# Side-chain replacements at a nanobody interface with a YcgL domain protein

The starting design is a nanobody (VHH) of 121 residues, modelled against the YcgL domain-containing protein IDAT_07485. The target sequence shown may be one domain of that protein.

Target: MLCAVYRSPKRADTYLYMAHPADFSLLPETLAKSFGQPQKVMVIALNDERKLARLSIAELKQHLEDPGFYLQLPPQPENLLKKELAK

Starting nanobody: EVQLVESGGGLVQPGGSLRLSCAASGFFLSWYHMSWVRQAPGKGLEWIGRIYSKGRTDYNPSLKSLVTISRDNSKNTLYLQMNSLRAEDTATYYCATNFPTGPGKIKADYWGQGTTVTVSS

Predicted structure:
Amino acid sequence: MLCAVYRSPKRADTYLYMAHPADFSLLPETLAKSFGQPQKVMVIALNDERKLARLSIAELKQHLEDPGFYLQLPPQPENLLKKELAK
Amino acid sequence: EVQLVESGGGLVQPGGSLRLSCAASGFFLSWYHMSWVRQAPGKGLEWIGRIYSKGRTDYNPSLKSLVTISRDNSKNTLYLQMNSLRAEDTATYYCATNFPTGPGKIKADYWGQGTTVTVSS
């Protein structure tokens, strides 16, 4: 499975993951407006050996199936529950 | 910036009902699958249920008869309705994004600070 990664021109450190080729009609209107014109950064192959910073390949695939995208926002600066979670 | 703020907690009598709210800012709730989780004193995190980005809901089987998750996109607010409350429902309740399904596996990108519910006579 191929995944296209886009950068937002409007939101710092904000990335949009979609199945390649991307169908931008899958985006909620509010997301499309907030994200701005997608700037393609790369296309990656989703295999079980690839490691992503925020989520597993399996989790990303689930989001690409439903709702059809994954939006990565900047991480929370302080999250007290982060200490309570298993990675 | 991204923020989730839970509210509506407090003291309630056994058998009572309570609706919790989670107000989101910096993003819209419909961009994510959203979950409610809770932590009773001295216990680990327990997943309550999820509302998917497109509106379908899914619940912890042990709680599904007692809870209802809903969302108001115009107010960007997530709700947890709880009924027939018992002392064991005393906990801090959190909303979170992109929460994995199933007991024992709890991971999310963004979390609120929680609201405390105490069920006592």
């Amino acid at each position: 499975m191929l995944c296209a990664v886009y950068r937002s021109p409007k939101r710092a450190d904000t990335y949009l993951y979609m199945a390649h080729p991307a169908d931008f009609s899958l985006l909620p209107e509010t997301l499309a407006k907030s994200f701005g014109q997608p700037q393609k950064v790369m296309v990656i192959a989703l295999n079980d050996e690839r490691k992503l910073a925020r989520l597993s390949i399996a989790e990303l695939k689930q989001h690409l199936e439903d709702p059809g995208f994954y939006l990565q926002l900047p991480p929370q600066p302080e999250n007290l529950l982060k200490k309570e979670l298993a990675k | 910036e991204v923020q989730l703020v839970e509210s509506g907690g407090g003291l309630v009598q056994p058998g009572g009902s309570l609706r919790l709210s989670c107000a989101a800012s910096g993003f819209f709730l419909s961009w994510y699958h959203m979950s409610w989780v809770r932590q009773a004193p001295g216990k680990g995190l327990e997943w309550i249920g999820r509302i998917y980005s497109k509106g379908r809901t899914d619940y912890n089987p042990s709680l599904k008869s007692l809870v209802t998750i809903s969302r108001d996109n115009s107010k960007n607010t997530l709700y947890l309705q709880m009924n027939s409350l018992r002392a064991e429902d005393t906990a801090t309740y959190y909303c979170a994004t992109n929460f994995p399904t199933g007991p024992g596996k709890i991971k999310a990108d963004y979390w609120g600070q929680g609201t405390t519910v105490t069920v006592s006579s």

Residues are numbered sequentially along each chain, not by an antibody scheme. All structures and binding effects here are computed, so however plausible, they are predictions and not measurements.

All three binding loops meet the target. In CDR1, W31 lies against target P28, T30, L31, S34 and L71, while Y32 covers target L71 and L73, and H33 reaches target D66. In CDR2, S53 and K54 rest on target P67. In CDR3, N98 meets target H63, K107 and D109 hydrogen-bond to target R54 and Y70 respectively, and Y110 lies along the target loop from L73 to Q76.

Each round makes replacements in the nanobody and compares the result with the baseline, the best design so far.

## Round 1: K107->D

K107->D is predicted to destabilize the complex greatly, and the baseline stands. The lysine hydrogen-bonds to the backbone of target R54, whereas the aspartate variant cannot be placed reliably on the target. Aspartate is shorter, cannot donate that bond and brings negative charge near target E59, any of which could contribute.

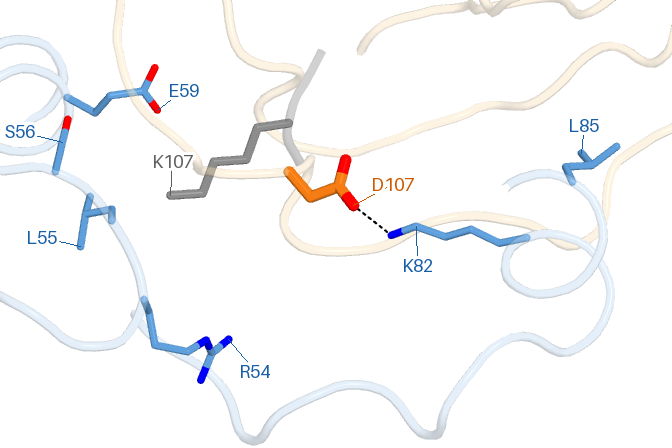
K107->D is shown with the old side chain in gray, the new one in orange and target residues, including R54, L55 and E59, in blue. These views use one predicted model apiece and draw its polar contacts as dashes; a bond that most other predictions lack is treated as absent in the text.

## Round 2: W31->N

A large destabilization is also predicted for W31->N, which is discarded. Tryptophan spreads across target P28, T30, L31, S34 and L71 and hydrogen-bonds to T30. With asparagine, no dependable binding arrangement emerges. A small polar amide is probably a poor cover for this broad, largely nonpolar patch.

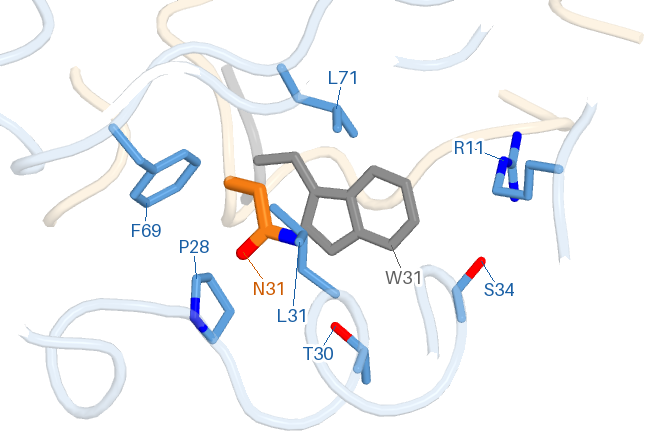
W31->N, with the variant laid onto the earlier design's pose, appears beside target P28, T30, L31, S34 and L71.

## Round 3: Y32->N

Y32->N strongly destabilizes the modelled complex and is not kept. Tyrosine lies against target L71 and L73 and hydrogen-bonds to the L71 backbone, but asparagine only grazes these leucines. Their hydrocarbon side chains suit an aromatic partner, so the missing ring is a likely cause, although the hydrogen bond disappears too.

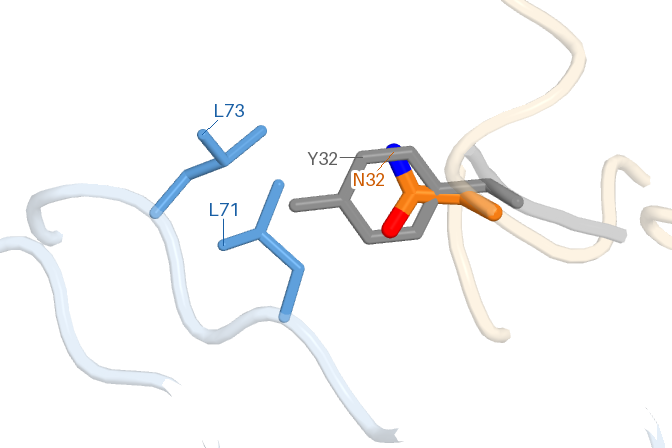
Y32->N is shown beside target L71 and L73.

## Round 4: W31->F

W31->F is predicted to destabilize the complex, so tryptophan stays. Phenylalanine retains target P28, L31 and L71 and adds F69, but gives up S34 and T30, including the hydrogen bond. Nearby, binder K54 moves from target P67 to D66. The smaller ring appears to serve the nonpolar part of the patch while leaving its polar edge uncovered, which would explain why it costs less than asparagine.

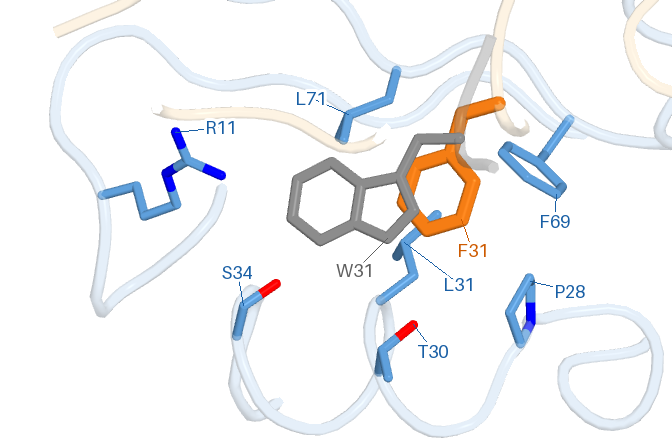
W31->F appears among target P28, T30, L31, S34, F69 and L71.

## Round 5: H33->Y

For H33->Y, the prediction is a much less stable complex, and the baseline is unchanged. Both side chains hydrogen-bond to the backbone of target D66, but tyrosine leans on target Q62 and H63 where histidine rests on D66. Binder K54 also loses target P67. The longer ring may disturb how the neighbouring loops sit, even with the hydrogen bond preserved.

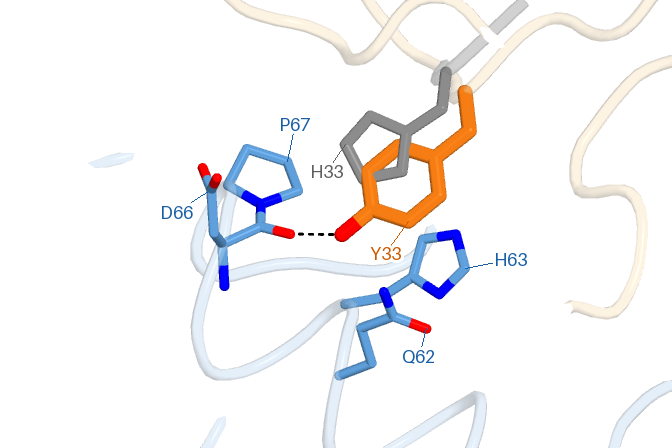
H33->Y is shown with target Q62, H63, D66 and P67.

## Round 6: K54->I

K54->I is expected to destabilize the complex severely and is dropped. Lysine rests against target P67, whereas isoleucine meets target D66, and binder R56 gains a salt bridge to that aspartate. A branched hydrocarbon is plausibly a worse neighbour for an acidic loop than a flexible, positive lysine, and the new salt bridge does not appear to compensate.

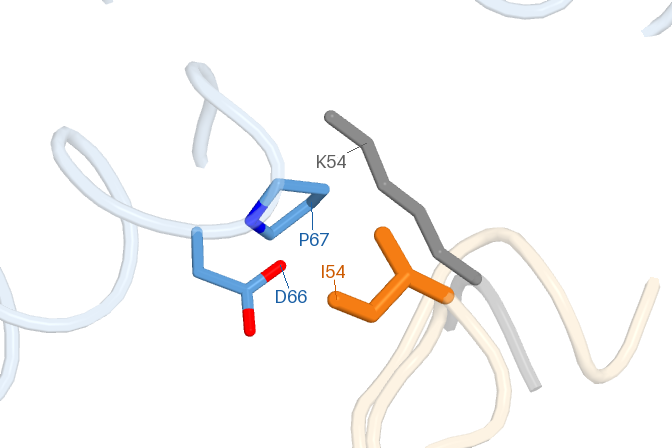
K54->I appears next to target D66 and P67.

## Round 7: H33->Y/S53->P

Together, H33->Y/S53->P are predicted to destabilize the complex, and neither is retained. Y33 keeps the hydrogen bond to the target D66 backbone and lies against D66 as well as Q62 and H63. Proline, like serine, contacts target P67. The penalty is smaller than for H33->Y alone, suggesting that a stiffer CDR2 helps accommodate tyrosine. Proline's effect alongside the original histidine is not shown by this comparison.

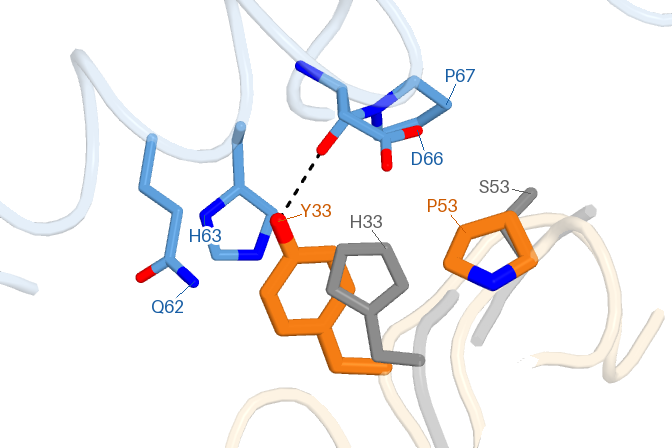
H33->Y/S53->P is shown facing target Q62, H63, D66 and P67.

## Round 8: Y32->F

Y32->F is predicted to stabilize the complex, and this variant becomes the baseline. Phenylalanine remains against target L71 and L73 but cannot make tyrosine's hydrogen bond to the L71 backbone. Binder F27 also loses contact with target L73.

The contacts alone do not explain the gain. One possibility is that the hydroxyl costs more to remove from water than its bond repays. Read with round 3, the result points to the ring as the useful feature.

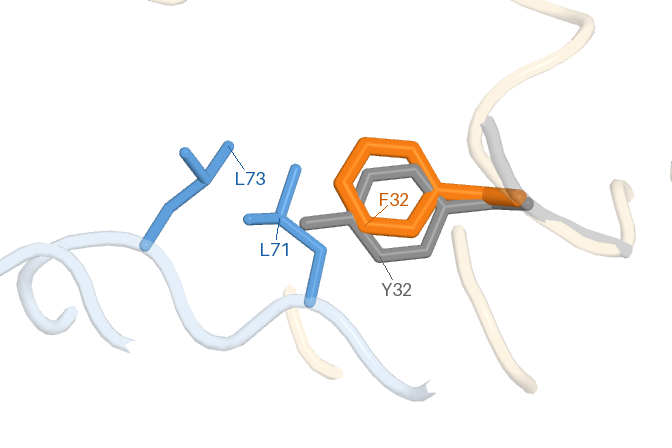
Y32->F appears beside target L71 and L73.

## Round 9: N98->L

On the new baseline, N98->L brings a large predicted destabilization and is rejected. Asparagine sits against target H63. Leucine makes only glancing contact with target R54, H63 and Y70, and the nanobody shifts. Although the side chains are similar in size, leucine's branched, nonpolar end may fit this site less well than a flat, polar amide.

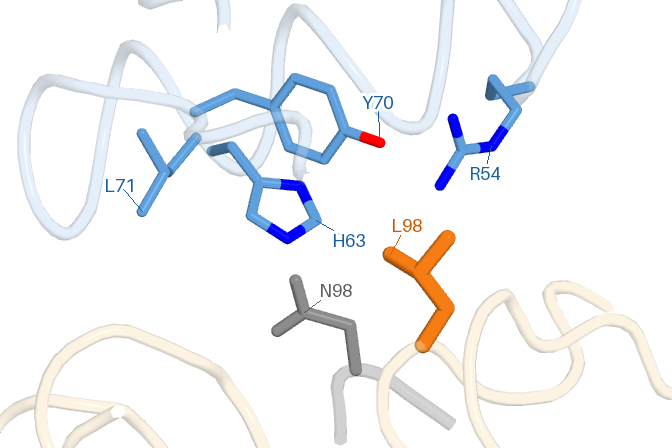
N98->L is shown among target R54, H63, Y70 and L71.

## Round 10: W31->F

W31->F, now made alongside F32, is predicted to destabilize the complex greatly, and the baseline holds. Tryptophan's broad packing and its hydrogen bond to target T30 give way to a model with no trustworthy placement. The penalty exceeds that of round 4, perhaps because CDR1 depends more on W31 once position 32 has lost its hydrogen bond.

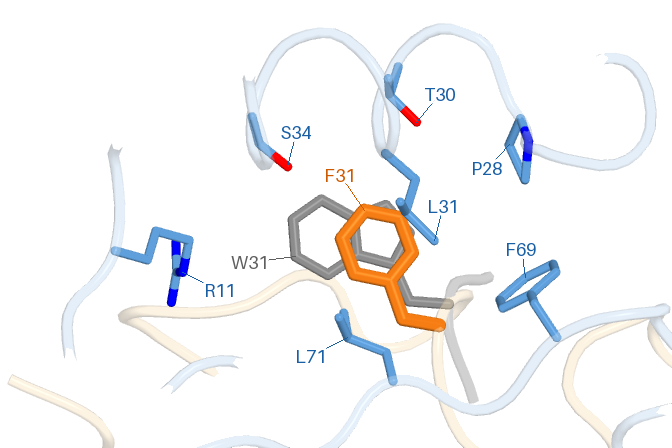
W31->F is shown with target P28, T30, L31, S34 and L71.

## Round 11: W31->F/R56->K

The pair W31->F/R56->K sharply destabilizes the computed complex and is set aside. In the baseline, W31 covers the patch around target L31, while binder R56 has no consistent partner on the target. The variant's position is again uncertain. Since W31->F alone has this effect, lysine evidently offers no rescue, but its own contribution is unknown.

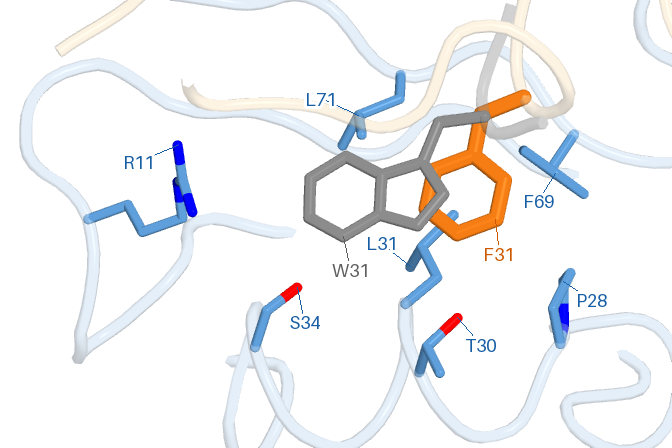
The W31->F replacement appears near target P28, T30, L31, S34 and L71.

## Round 12: N98->Y/P100->N

N98->Y/P100->N is predicted to destabilize the complex and is not carried forward. Y98 loses asparagine's contact with target H63 and finds no steady substitute. Position 100 exchanges a faint contact with target E59 for one with Q62.

The nanobody shifts: W31 reaches target R11, K107 forms a salt bridge with target E59, H33 packs against target D66 in place of H63, and K54 leaves target P67. The bulk of Y98 may drive this movement, but the replacements cannot be judged separately.

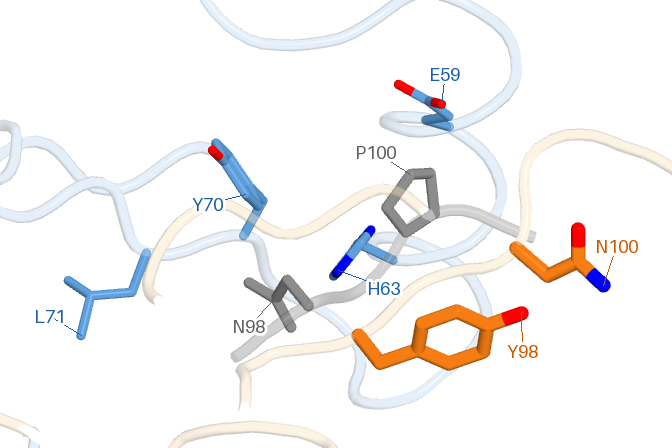
N98->Y/P100->N is shown with target E59, H63, Y70 and L71.

## Round 13: F28->T/T101->H

Strong destabilization is predicted for F28->T/T101->H, leaving the baseline in place. Phenylalanine lies against target T30, which the smaller threonine scarcely reaches. Position 101 remains peripheral, brushing target E59 and Q62 as threonine and only E59 as histidine. Lost aromatic packing is the more visible change, though either replacement could be responsible.

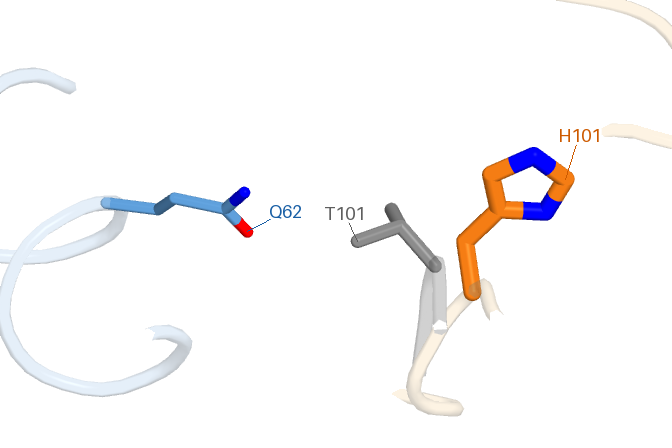
The T101->H replacement appears near target Q62.

## Round 14: Y110->N

Y110->N leaves predicted stability about the same and is not adopted. In this baseline, tyrosine contacts target L73 and Q76 and hydrogen-bonds to the P74 backbone. Asparagine keeps only Q76, while binder F27 regains target L73. This ring seems dispensable despite its contacts, possibly because F27 covers some of the vacated surface.

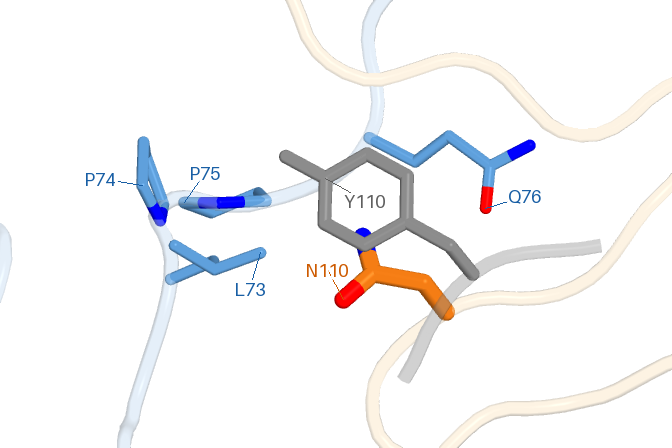
Y110->N is shown along target L73, P74, P75 and Q76.

## Round 15: N98->H

N98->H is predicted neither to stabilize nor to destabilize the complex appreciably, so asparagine remains. Contact with target H63 becomes marginal and the nanobody shifts. Binder F27 and F99 gain target L73 and L55 respectively, and H33 trades packing against target H63 for D66. These gains may offset the loss, and histidine, being flat, polar and fairly compact, may mimic asparagine better than leucine or tyrosine does.

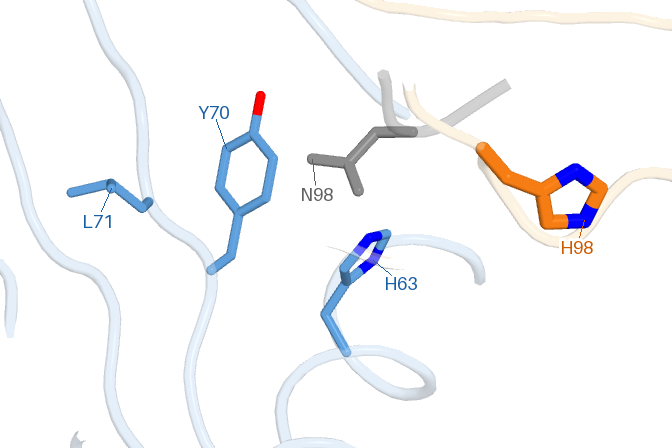
N98->H appears beside target H63, Y70 and L71.

## Round 16: G26->E

With G26->E, computed stability is essentially unchanged, and the baseline keeps glycine. Both residues hydrogen-bond to target R11 through their backbone, an interaction that needs no particular side chain. Binder F27 and D109 gain packing against target L73 and Y70 respectively, without evident net benefit.

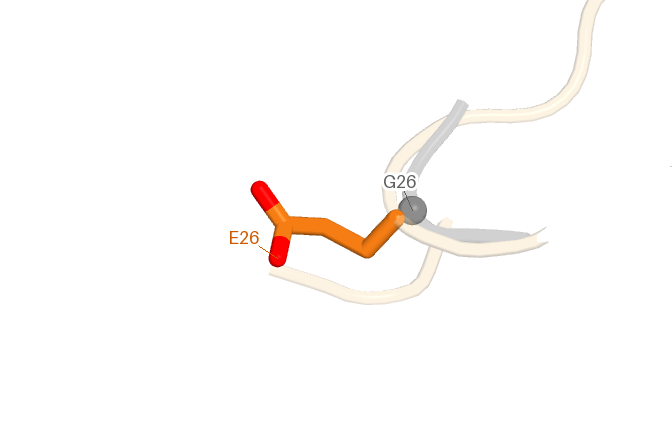
G26->E is shown with no target residue close enough to be drawn.

## Round 17: P100->Y/Y110->T

P100->Y/Y110->T is predicted to stabilize the complex, and both replacements enter the baseline. Y100 settles against target E59, which proline only skims. T110 keeps target Q76 but gives up L73 and the hydrogen bond to the P74 backbone. As the nanobody shifts, W31 gains target R11, K107 forms a salt bridge with target E59, and H33 loses target H63.

Fuller engagement of E59 is a plausible source of the gain, since shrinking position 110 is neutral in round 14. However, neither replacement is tested alone, and the same salt bridge accompanies a predicted loss in round 12.

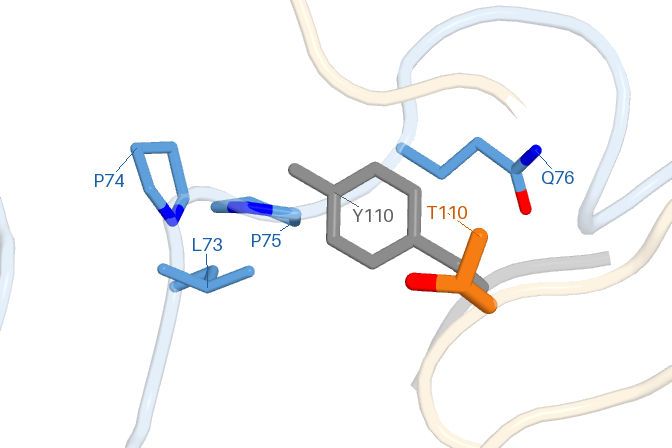
The Y110->T replacement is shown along target L73, P74, P75 and Q76.

## Round 18: W31->V/S53->I

W31->V/S53->I heavily destabilizes the predicted complex and is discarded. Valine holds target P28 and L31 but loses R11, T30, S34 and L71, along with the T30 hydrogen bond. Isoleucine keeps serine's contact with target P67 and adds F69, while binder K54 gains a salt bridge to target D66. The shrunken coverage at position 31 is a likely cause given the earlier rounds, although I53 may contribute.

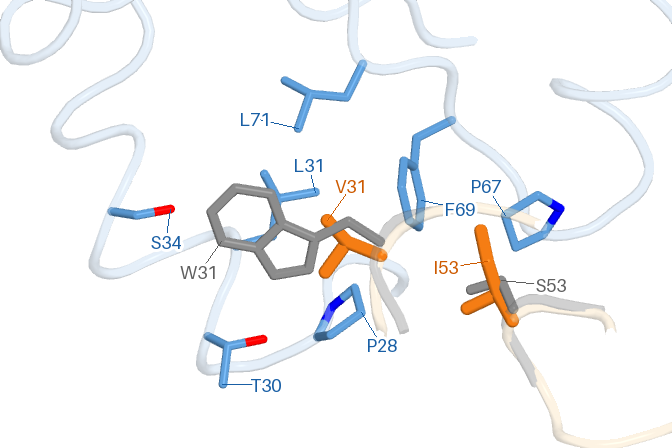
W31->V/S53->I appears among target P28, T30, L31, S34, P67, F69 and L71.

## The resulting design and what the target wants

The best design overall is the baseline from round 17, carrying Y32->F/P100->Y/Y110->T. Its interface is modelled with confidence, and its complex is predicted to be far more stable than the starting one.

Final nanobody: EVQLVESGGGLVQPGGSLRLSCAASGFFLSWFHMSWVRQAPGKGLEWIGRIYSKGRTDYNPSLKSLVTISRDNSKNTLYLQMNSLRAEDTATYYCATNFYTGPGKIKADTWGQGTTVTVSS

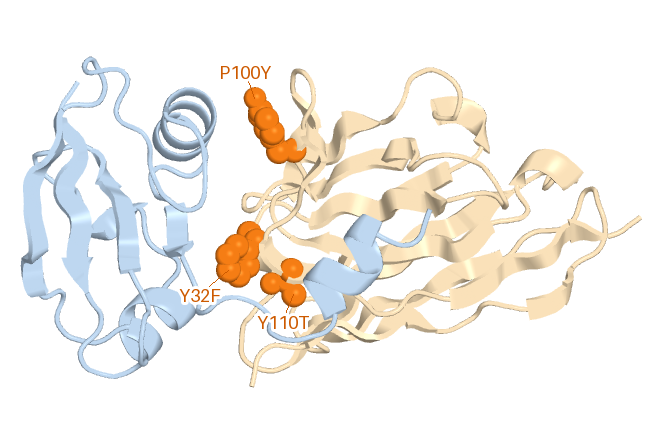
The whole final complex is shown with the target in pale blue, the binder in pale orange and the side chains that differ from the start as orange spheres.

The predictions favor an aromatic core in the binder's CDR1. Position 31 calls for tryptophan, which spans the patch around target P28, L31 and L71 and hydrogen-bonds to T30. Position 32 does best with phenylalanine against target L71 and L73. Binder F28, beside target T30, is also worth preserving, though that evidence comes from a paired change.

Around this core, the models favor polar and positive binder residues: H33 at the backbone of target D66, K54 near target P67, a compact polar asparagine or histidine at 98 near target H63, and K107 at the backbone of target R54. In the final model, binder R56 pairs with target D66, while K105 and K107 pair with target E59 and Y100 lies against it. Binder position 110 accepts a small polar side chain, and position 26 tolerates glutamate.

The changes to avoid in the binder, according to these predictions, are shrinking W31, removing the ring at 32, enlarging H33 to tyrosine, putting branched hydrocarbons at 54 or 98, and reversing the charge at 107.